Target, competence protein ComFB: MTKEGLVMQRVHNVMEDAVADLLQQQWRNLPAACHCDGCKADVYALTLNRLKPHYVRMPVGSMYVKAHLMTVQSRATILTALTESVKIISADPHH

Starting antibody Fv, numbered sequentially along each chain: VH: QVQLQESGPGLVKPSETLSLTCTVSGFSPSSYPVHWVRQAPGKGLEWLGVIYGEKSPEYNTPFTSRLTISVDTSKNQFSLKLSSVTAADTAVYYCARWGNRSPHHWGQGTLVTVSS VL: EIVLTQSPDFQSVTPKEKVTITCRASQSVMNLLHWYQQKPDQSPKLLIKHASELASGIPSRFSGSGSGTDFTLTINSLEAEDAATYYCQQSASVLRTFGQGTKLEIK

Predicted complex (target, then binder):
Amino acid sequence: MTKEGLVMQRVHNVMEDAVADLLQQQWRNLPAACHCDGCKADVYALTLNRLKPHYVRMPVGSMYVKAHLMTVQSRATILTALTESVKIISADPHH
Amino acid sequence: QVQLQESGPGLVKPSETLSLTCTVSGFSPSSYPVHWVRQAPGKGLEWLGVIYGEKSPEYNTPFTSRLTISVDTSKNQFSLKLSSVTAADTAVYYCARWGNRSPHHWGQGTLVTVSS
Amino acid sequence: EIVLTQSPDFQSVTPKEKVTITCRASQSVMNLLHWYQQKPDQSPKLLIKHASELASGIPSRFSGSGSGTDFTLTINSLEAEDAATYYCQQSASVLRTFGQGTKLEIK
Repeated sequence: MTKEGLVMQRVHNVMEDAVADLLQQQWRNLPAACHCDGCKADVYALTLNRLKPHYVRMPVGSMYVKAHLMTVQSRATILTALTESVKIISADPHH
Repeated sequence: QVQLQESGPGLVKPSETLSLTCTVSGFSPSSYPVHWVRQAPGKGLEWLGVIYGEKSPEYNTPFTSRLTISVDTSKNQFSLKLSSVTAADTAVYYCARWGNRSPHHWGQGTLVTVSS
Repeated sequence: EIVLTQSPDFQSVTPKEKVTITCRASQSVMNLLHWYQQKPDQSPKLLIKHASELASGIPSRFSGSGSGTDFTLTINSLEAEDAATYYCQQSASVLRTFGQGTKLEIK
């Protein structure tokens, strides 16, 4: 913690956590052409790049950011981006 | 080795349906999406659509009412049908396998002329 | 629909010179912008993927740069065999689109 936590550990994009959680929850139900780990990773990366980041100072999960990311509206926004990313990646799969 | 080859009639009459086949080898049609692209003589490339194995295809917007893309995995064949053709549909038609981290493969193309 | 606009439409170039072709997207495509080469009566050939990644077997005189909306294809020292039409293509949308093309010919 001392080396990693002193300065540079202090900033984290909580969308990484929010997208990862929803992707893990929904992956088998998303209509991907291929469900391999490589295509899953490509969907994850593309989805993060299509969404506005939410940087916070660590520790991750401050009450305001966590509450916002758990709203029905925020989850719907993330799921829409995941669905679009699945279509895009399926046309040019990892493998 | 991966190969794609387009085939079909060279001439189609206006208002009829253009039908093409893309025969593939060196990969499973169920494992890779195949794209269709056309090029009118002297013009640029135009993306028509893609099919992901046996899932629903995606079509370019102007073609959604006229275009059908399908696959027959047992025959290693992809098919394109374009209904109600006009002279504007005269083009070389390509099928292609694109990949994010694998080589792209294109067929040689087949010319379809729409003429009376 | 994401419109890709290339410049120039046509360029006549002397061998060994540096050639620059641009592609501008109507909205951000991140780095999901690809370059193709097409010679007369041939299928298109992938040159550059993801804005700057050289495709397998492509000579190092080709390079790509850019992100977002503005992209450049560079041929550092033009060879006679590089006379062709060049297209940019985006894969940031389900609807793929191509630029209108840039034709290069040798003086």

All structures and binding outcomes described here are computed predictions, and none comes from a laboratory measurement.

The first step combines VH R101W with VL R96Y, and the variant ranks about level with the starting design. Beforehand, VH Arg101 forms a salt bridge with target Asp42 and a hydrogen bond to His94, while VL Arg96 pairs with target Asp92 and bonds to the Ile88 backbone. Aromatic rings cannot supply those salt bridges, but the variant has no reliable pose, so the tie goes unexplained. The starting design remains the template, the best design so far, on which the next mutations are made.

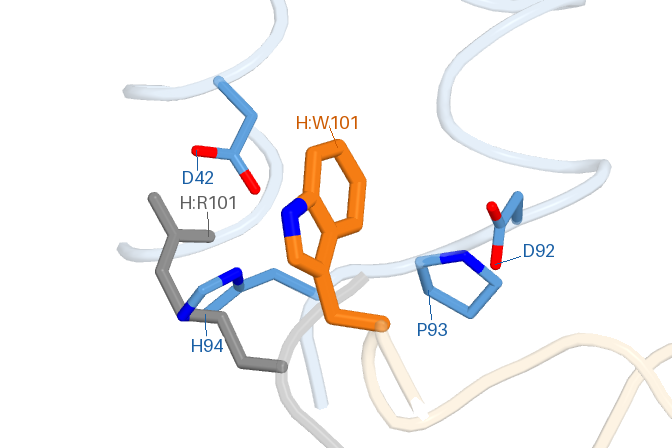
VH R101W near target Asp42 and His94, with the old side chain in gray, the new one in orange and target residues in blue. The close-ups each come from a single predicted structure, whose polar contacts are dashed; only those that persist from model to model count as bonds in the text.

VL V94E is predicted to be harmful. The template's valine rests against target Lys87. Although glutamate might seem a natural partner for lysine, the variant cannot be placed with confidence. Lys87 already pairs with VH Glu58, so a small nonpolar neighbor may suit it better than another acid.

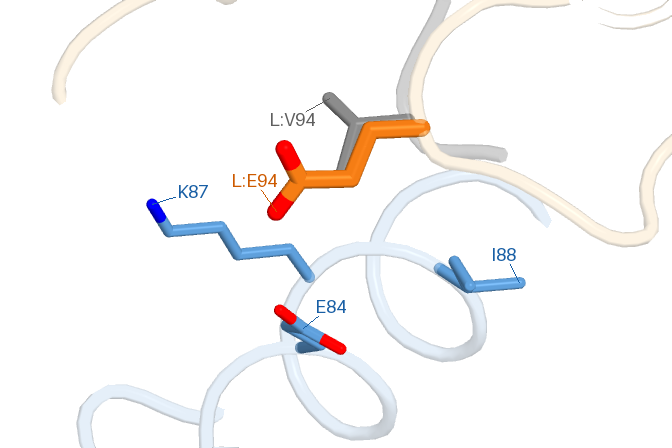
VL V94E beside target Glu84, Lys87 and Ile88.

Together, VH K55F and VL R96I rank lower than the template. VH Lys55 ordinarily bonds to the backbone of target Ala32 and lies against Ala33. The hydrophobic replacements can reproduce neither that bond nor the polar contacts of VL Arg96. Either loss could matter, and the variant's binding geometry is uncertain.

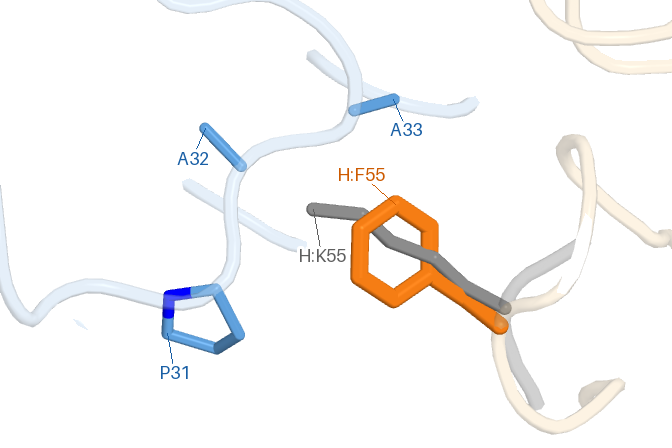
VH K55F, laid onto the template's pose, near target Pro31, Ala32 and Ala33.

The next step, VH W98F with VH N100R, leaves predicted affinity about the same. VH Asn100 hydrogen-bonds to target Asp42. Arginine turns this into a salt bridge, keeps the main-chain bond to target Pro93 and adds packing against Ile89 and His94. Either ring at VH position 98 only grazes the target. The richer contacts bring no net advantage, and the pair is set aside.

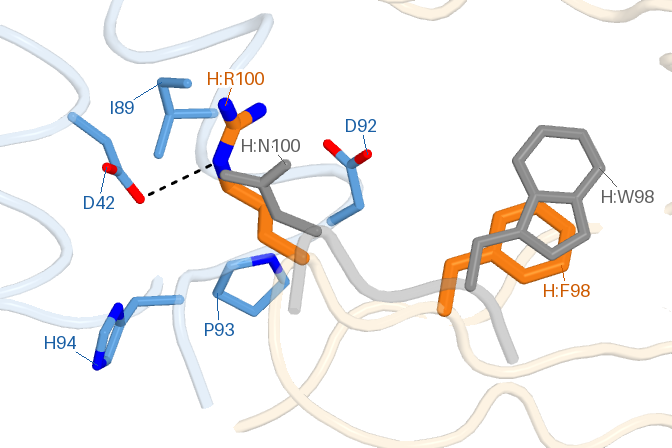
VH N100R and W98F with target Asp42, Ile89, Asp92, Pro93 and His94.

Pairing VH Y52V with VH N100L is predicted to be harmless, though it does not displace the template. Valine retains the tyrosine's contact with target Ser90 and trades Ala33 for Ala91. Leucine still touches target Asp92 but lacks the asparagine's bonds to Asp42 and Pro93. Elsewhere, VH Lys55 loses its bond to target Ala32, while VH His35 gains one to Asp92, which may partly compensate.

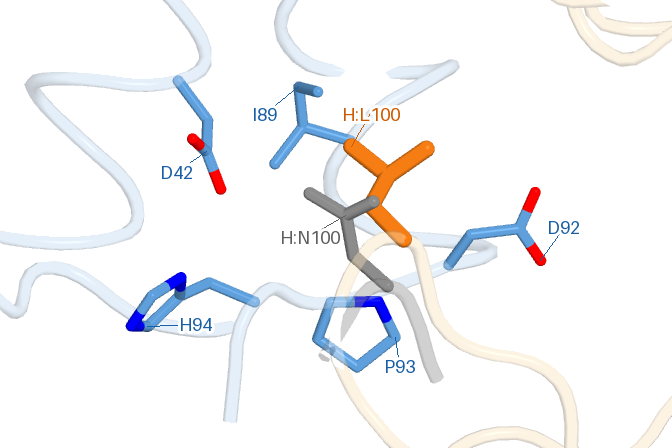
VH N100L among target Asp42, Asp92 and Pro93.

With VH K55R and VL S91G, the ranking is essentially unchanged, and neither mutation is kept. Arginine bonds to the backbone of target Pro31 as well as Ala32, but gives up the lysine's packing against Ala33. VL position 91 makes only glancing contact as serine or glycine, which suggests that little depends on it.

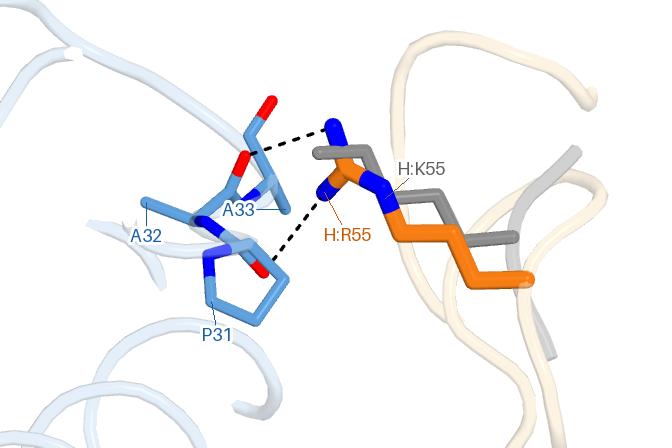
VH K55R alongside target Pro31, Ala32 and Ala33.

VH P33N plus VH V50R is expected to reduce affinity. Both original residues sit against target Ala91, and the proline also meets Pro93. No dependable arrangement emerges for the variant. A long, charged arginine may crowd this nonpolar contact, but its effect cannot be separated from the asparagine's.

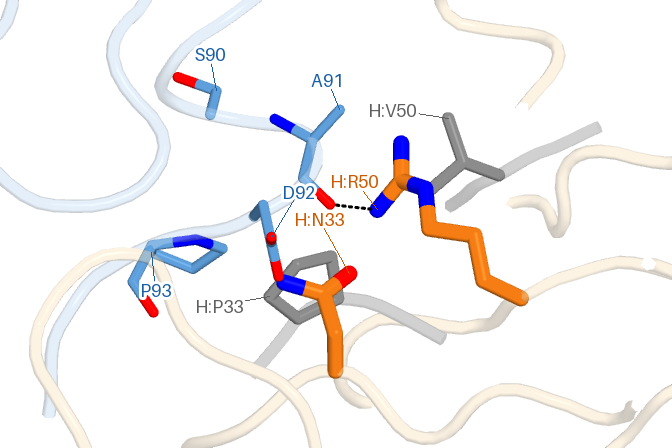
VH P33N and V50R around target Ala91 and Pro93.

Introducing VL V94W and VL R96F gives a design that is inferior by the score. Tryptophan adds bulk where valine meets target Lys87, and phenylalanine lacks the charged group that engages target Ile88 and Asp92. Crowding and lost polar bonds are plausible causes, although the variant's position on the target is unresolved and the earlier pair containing VL R96Y ranks level.

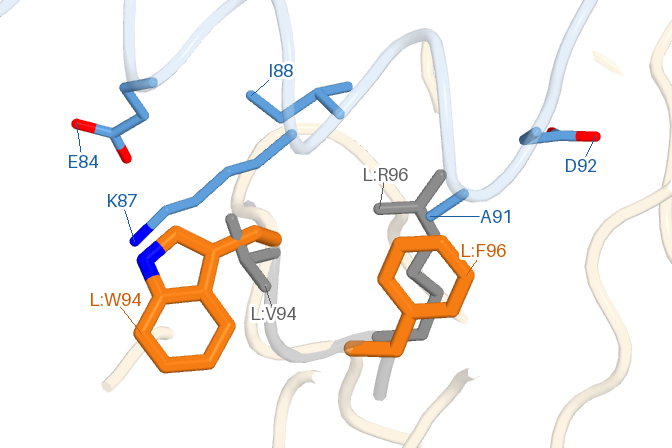
VL V94W and R96F facing target Lys87, Ile88 and Asp92.

VH S31R combined with VH P33T is predicted to be helpful. Arginine packs against target His95, which the serine only brushes. Threonine keeps the proline's contact with target Ala91 but not with Pro93. Nearby, VH His35 gains a hydrogen bond to target Asp92 and VH Tyr52 reaches Lys87, whereas VH Lys55 loses its bond to Ala32. The benefit could come from either mutation, and both enter the template.

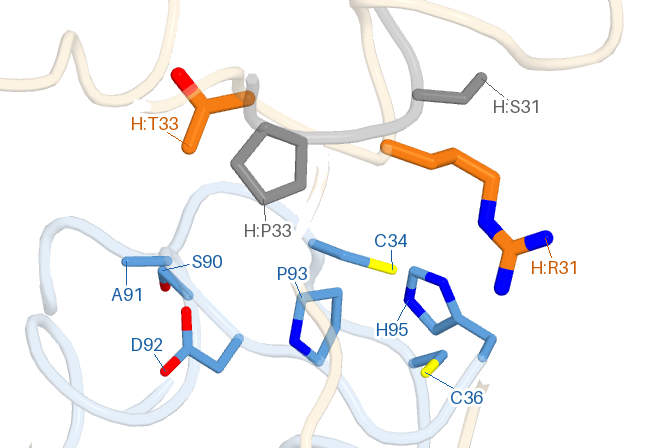
VH P33T and S31R with target Ala91, Pro93 and His95.

Against this template, VH S30L with VL A92Q ranks lower. VH Ser30 scarcely reaches target Ala33, while VL Ala92 uses its backbone to hydrogen-bond with target Arg50. Glutamine could in principle keep such a bond. Added bulk at either site may be responsible, but without a trustworthy pose the cause stays open.

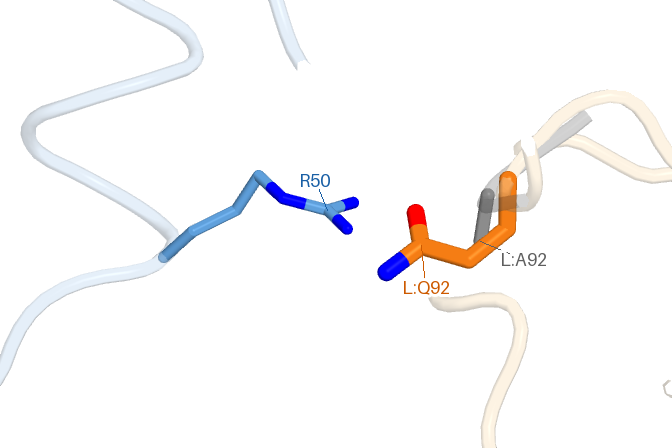
VL A92Q next to target Arg50.

The single mutation VH H35Y is expected to reduce affinity sharply. Histidine packs against target Ala91 and hydrogen-bonds both to its backbone and to Asp92. The longer tyrosine probably cannot fit the same space or offer the same bonding geometry, and the variant yields no convincing complex. Histidine is retained.

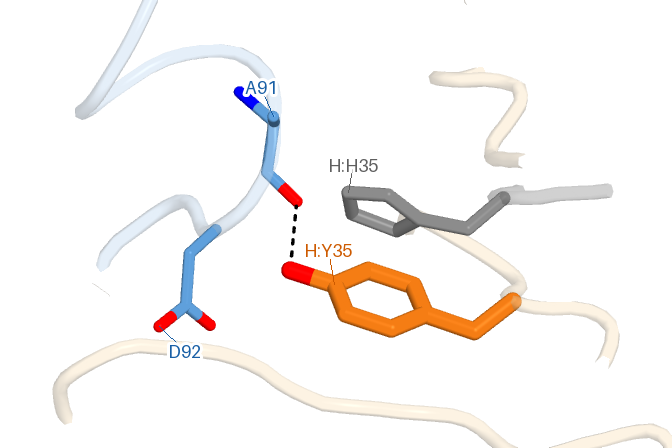
VH H35Y beside target Ala91 and Asp92.

VH T33G and VH S102N together are superior by the score and are carried forward. Serine bonds to the backbone of target His95; asparagine keeps that bond, also bonds to the His94 backbone and packs against His95. VH Asn100 now touches target His94 too. Glycine gives up most of the threonine's contact with target Ala91. The new contacts suggest a benefit from asparagine, but neither mutation is tested alone.

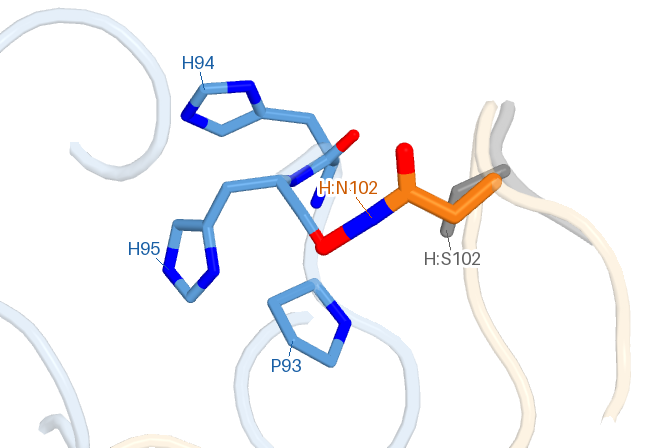
VH S102N near target Pro93, His94 and His95.

VH Y52F is predicted to be neutral. Phenylalanine covers the same target residues as tyrosine, namely Ala33, Lys87, Ser90 and Ala91, so the hydroxyl appears to contribute little. The template keeps tyrosine.

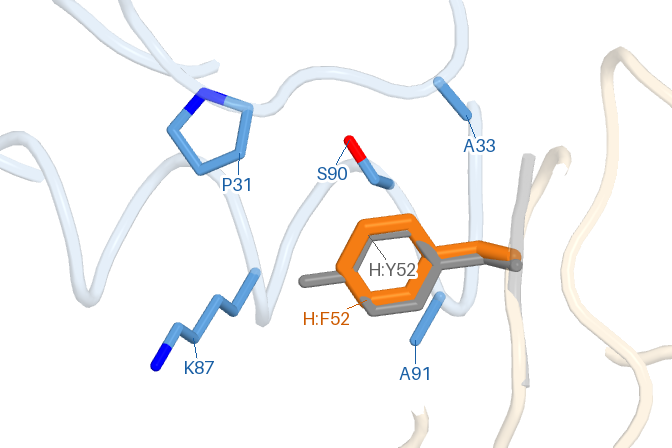
VH Y52F among target Ala33, Lys87, Ser90 and Ala91.

On its own, VH G99R is expected to enhance affinity, and it joins the template. Glycine, in the third VH binding loop, only skims target Asp92 and Pro93. Arginine hydrogen-bonds to the backbone of target His94 and His95 and lies against His95. Its reach and hydrogen-bond donors seem well suited to this end of the target chain, apparently outweighing the loss of the bond from VH Asn102 to His95.

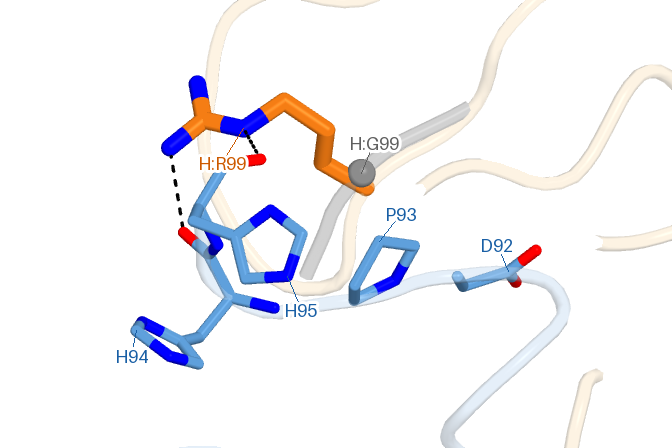
VH G99R with target Asp92, Pro93, His94 and His95.

A step joining VH Y52A to VH N100D ranks about the same as the template and is not adopted. Alanine retains only the contact with target Ser90. Aspartate keeps the main-chain bonds to target Asp92 and Pro93 but places a like charge near Asp42. VH Tyr32 loses its bond to the target His95 backbone, VH Arg99 its bond to His94, and VH Arg101 its packing against His94. New packing, of VH Lys55 against target Ala32 and Ala33 and of VL Val94 against Glu84, may offset these losses.

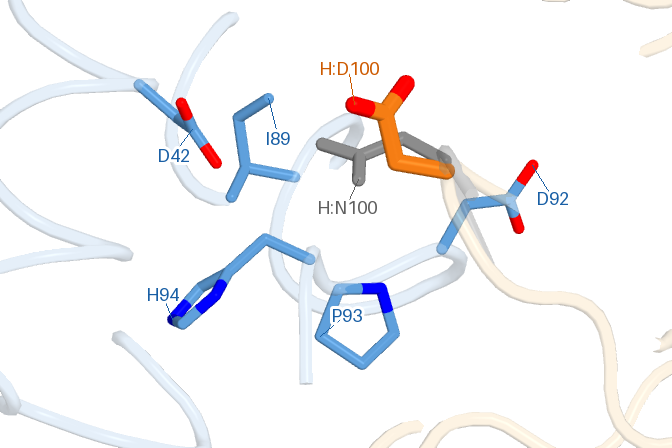
VH N100D near target Asp42, Asp92 and Pro93.

VH N100H is inferior by the score. Histidine preserves the main-chain bonds but loses the asparagine's hydrogen bond to target Asp42 and its contact with His94. VH Tyr32, Arg99 and Arg101 shed the same contacts as in the preceding step. Since that variant ranks level, these losses do not fully explain the decline, although its second mutation may mask a cost. Asparagine stays.

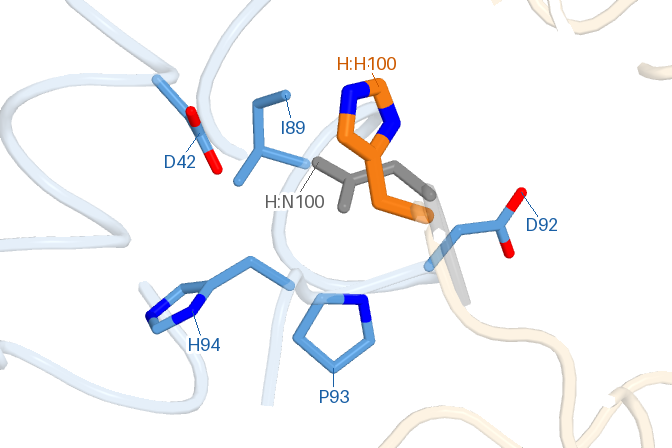
VH N100H beside target Asp42, Asp92, Pro93 and His94.

VH R31K is predicted to be harmless, with no clear gain. Arginine lies against target His95, whereas lysine settles against Cys34. One contact seems to substitute for the other, and the template is unchanged.

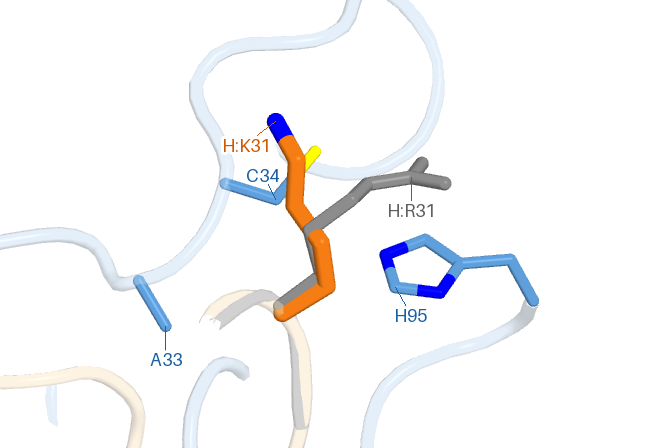
VH R31K with target Ala33, Cys34 and His95.

The best design overall carries VH S31R, P33G, G99R and S102N, with VL unaltered. It ranks far higher than the start, and its interface is predicted with moderate confidence.

Its sequence is: VH: QVQLQESGPGLVKPSETLSLTCTVSGFSPSRYGVHWVRQAPGKGLEWLGVIYGEKSPEYNTPFTSRLTISVDTSKNQFSLKLSSVTAADTAVYYCARWRNRNPHHWGQGTLVTVSS VL: EIVLTQSPDFQSVTPKEKVTITCRASQSVMNLLHWYQQKPDQSPKLLIKHASELASGIPSRFSGSGSGTDFTLTINSLEAEDAATYYCQQSASVLRTFGQGTKLEIK

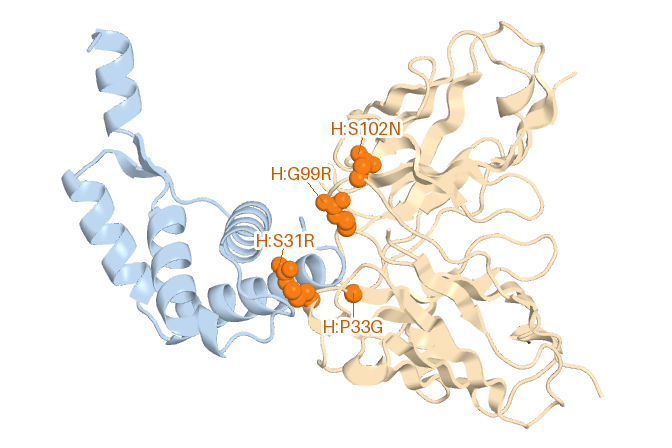
The whole final complex, with the target in pale blue, the binder in pale orange and side chains that differ from the start as orange spheres.

The predictions favor a binder that follows target Lys87 through His95 and hydrogen-bonds to the backbone along the way. The clearest preferences are for histidine at VH 35, facing target Ala91 and Asp92, and arginine at VH 99, reaching His94 and His95. A long basic residue at VH 31, glycine at VH 33 and asparagine at VH 102 are also favored, though their gains come from paired mutations. VH 52 accepts tyrosine or phenylalanine. VH 100 prefers asparagine to histidine near target Asp42, while tolerating other residues in combinations.

Around target Lys87, the favored design keeps an acid at VH 58 and a small hydrophobic residue at VL 94. It also keeps VL Arg96 opposite target Asp92, and every pair that replaces this arginine leaves the pose uncertain. The predictions argue against tyrosine at VH 35 above all, against glutamate at VL 94 and, more tentatively, against larger side chains at VH 50, VL 92 and VL 94.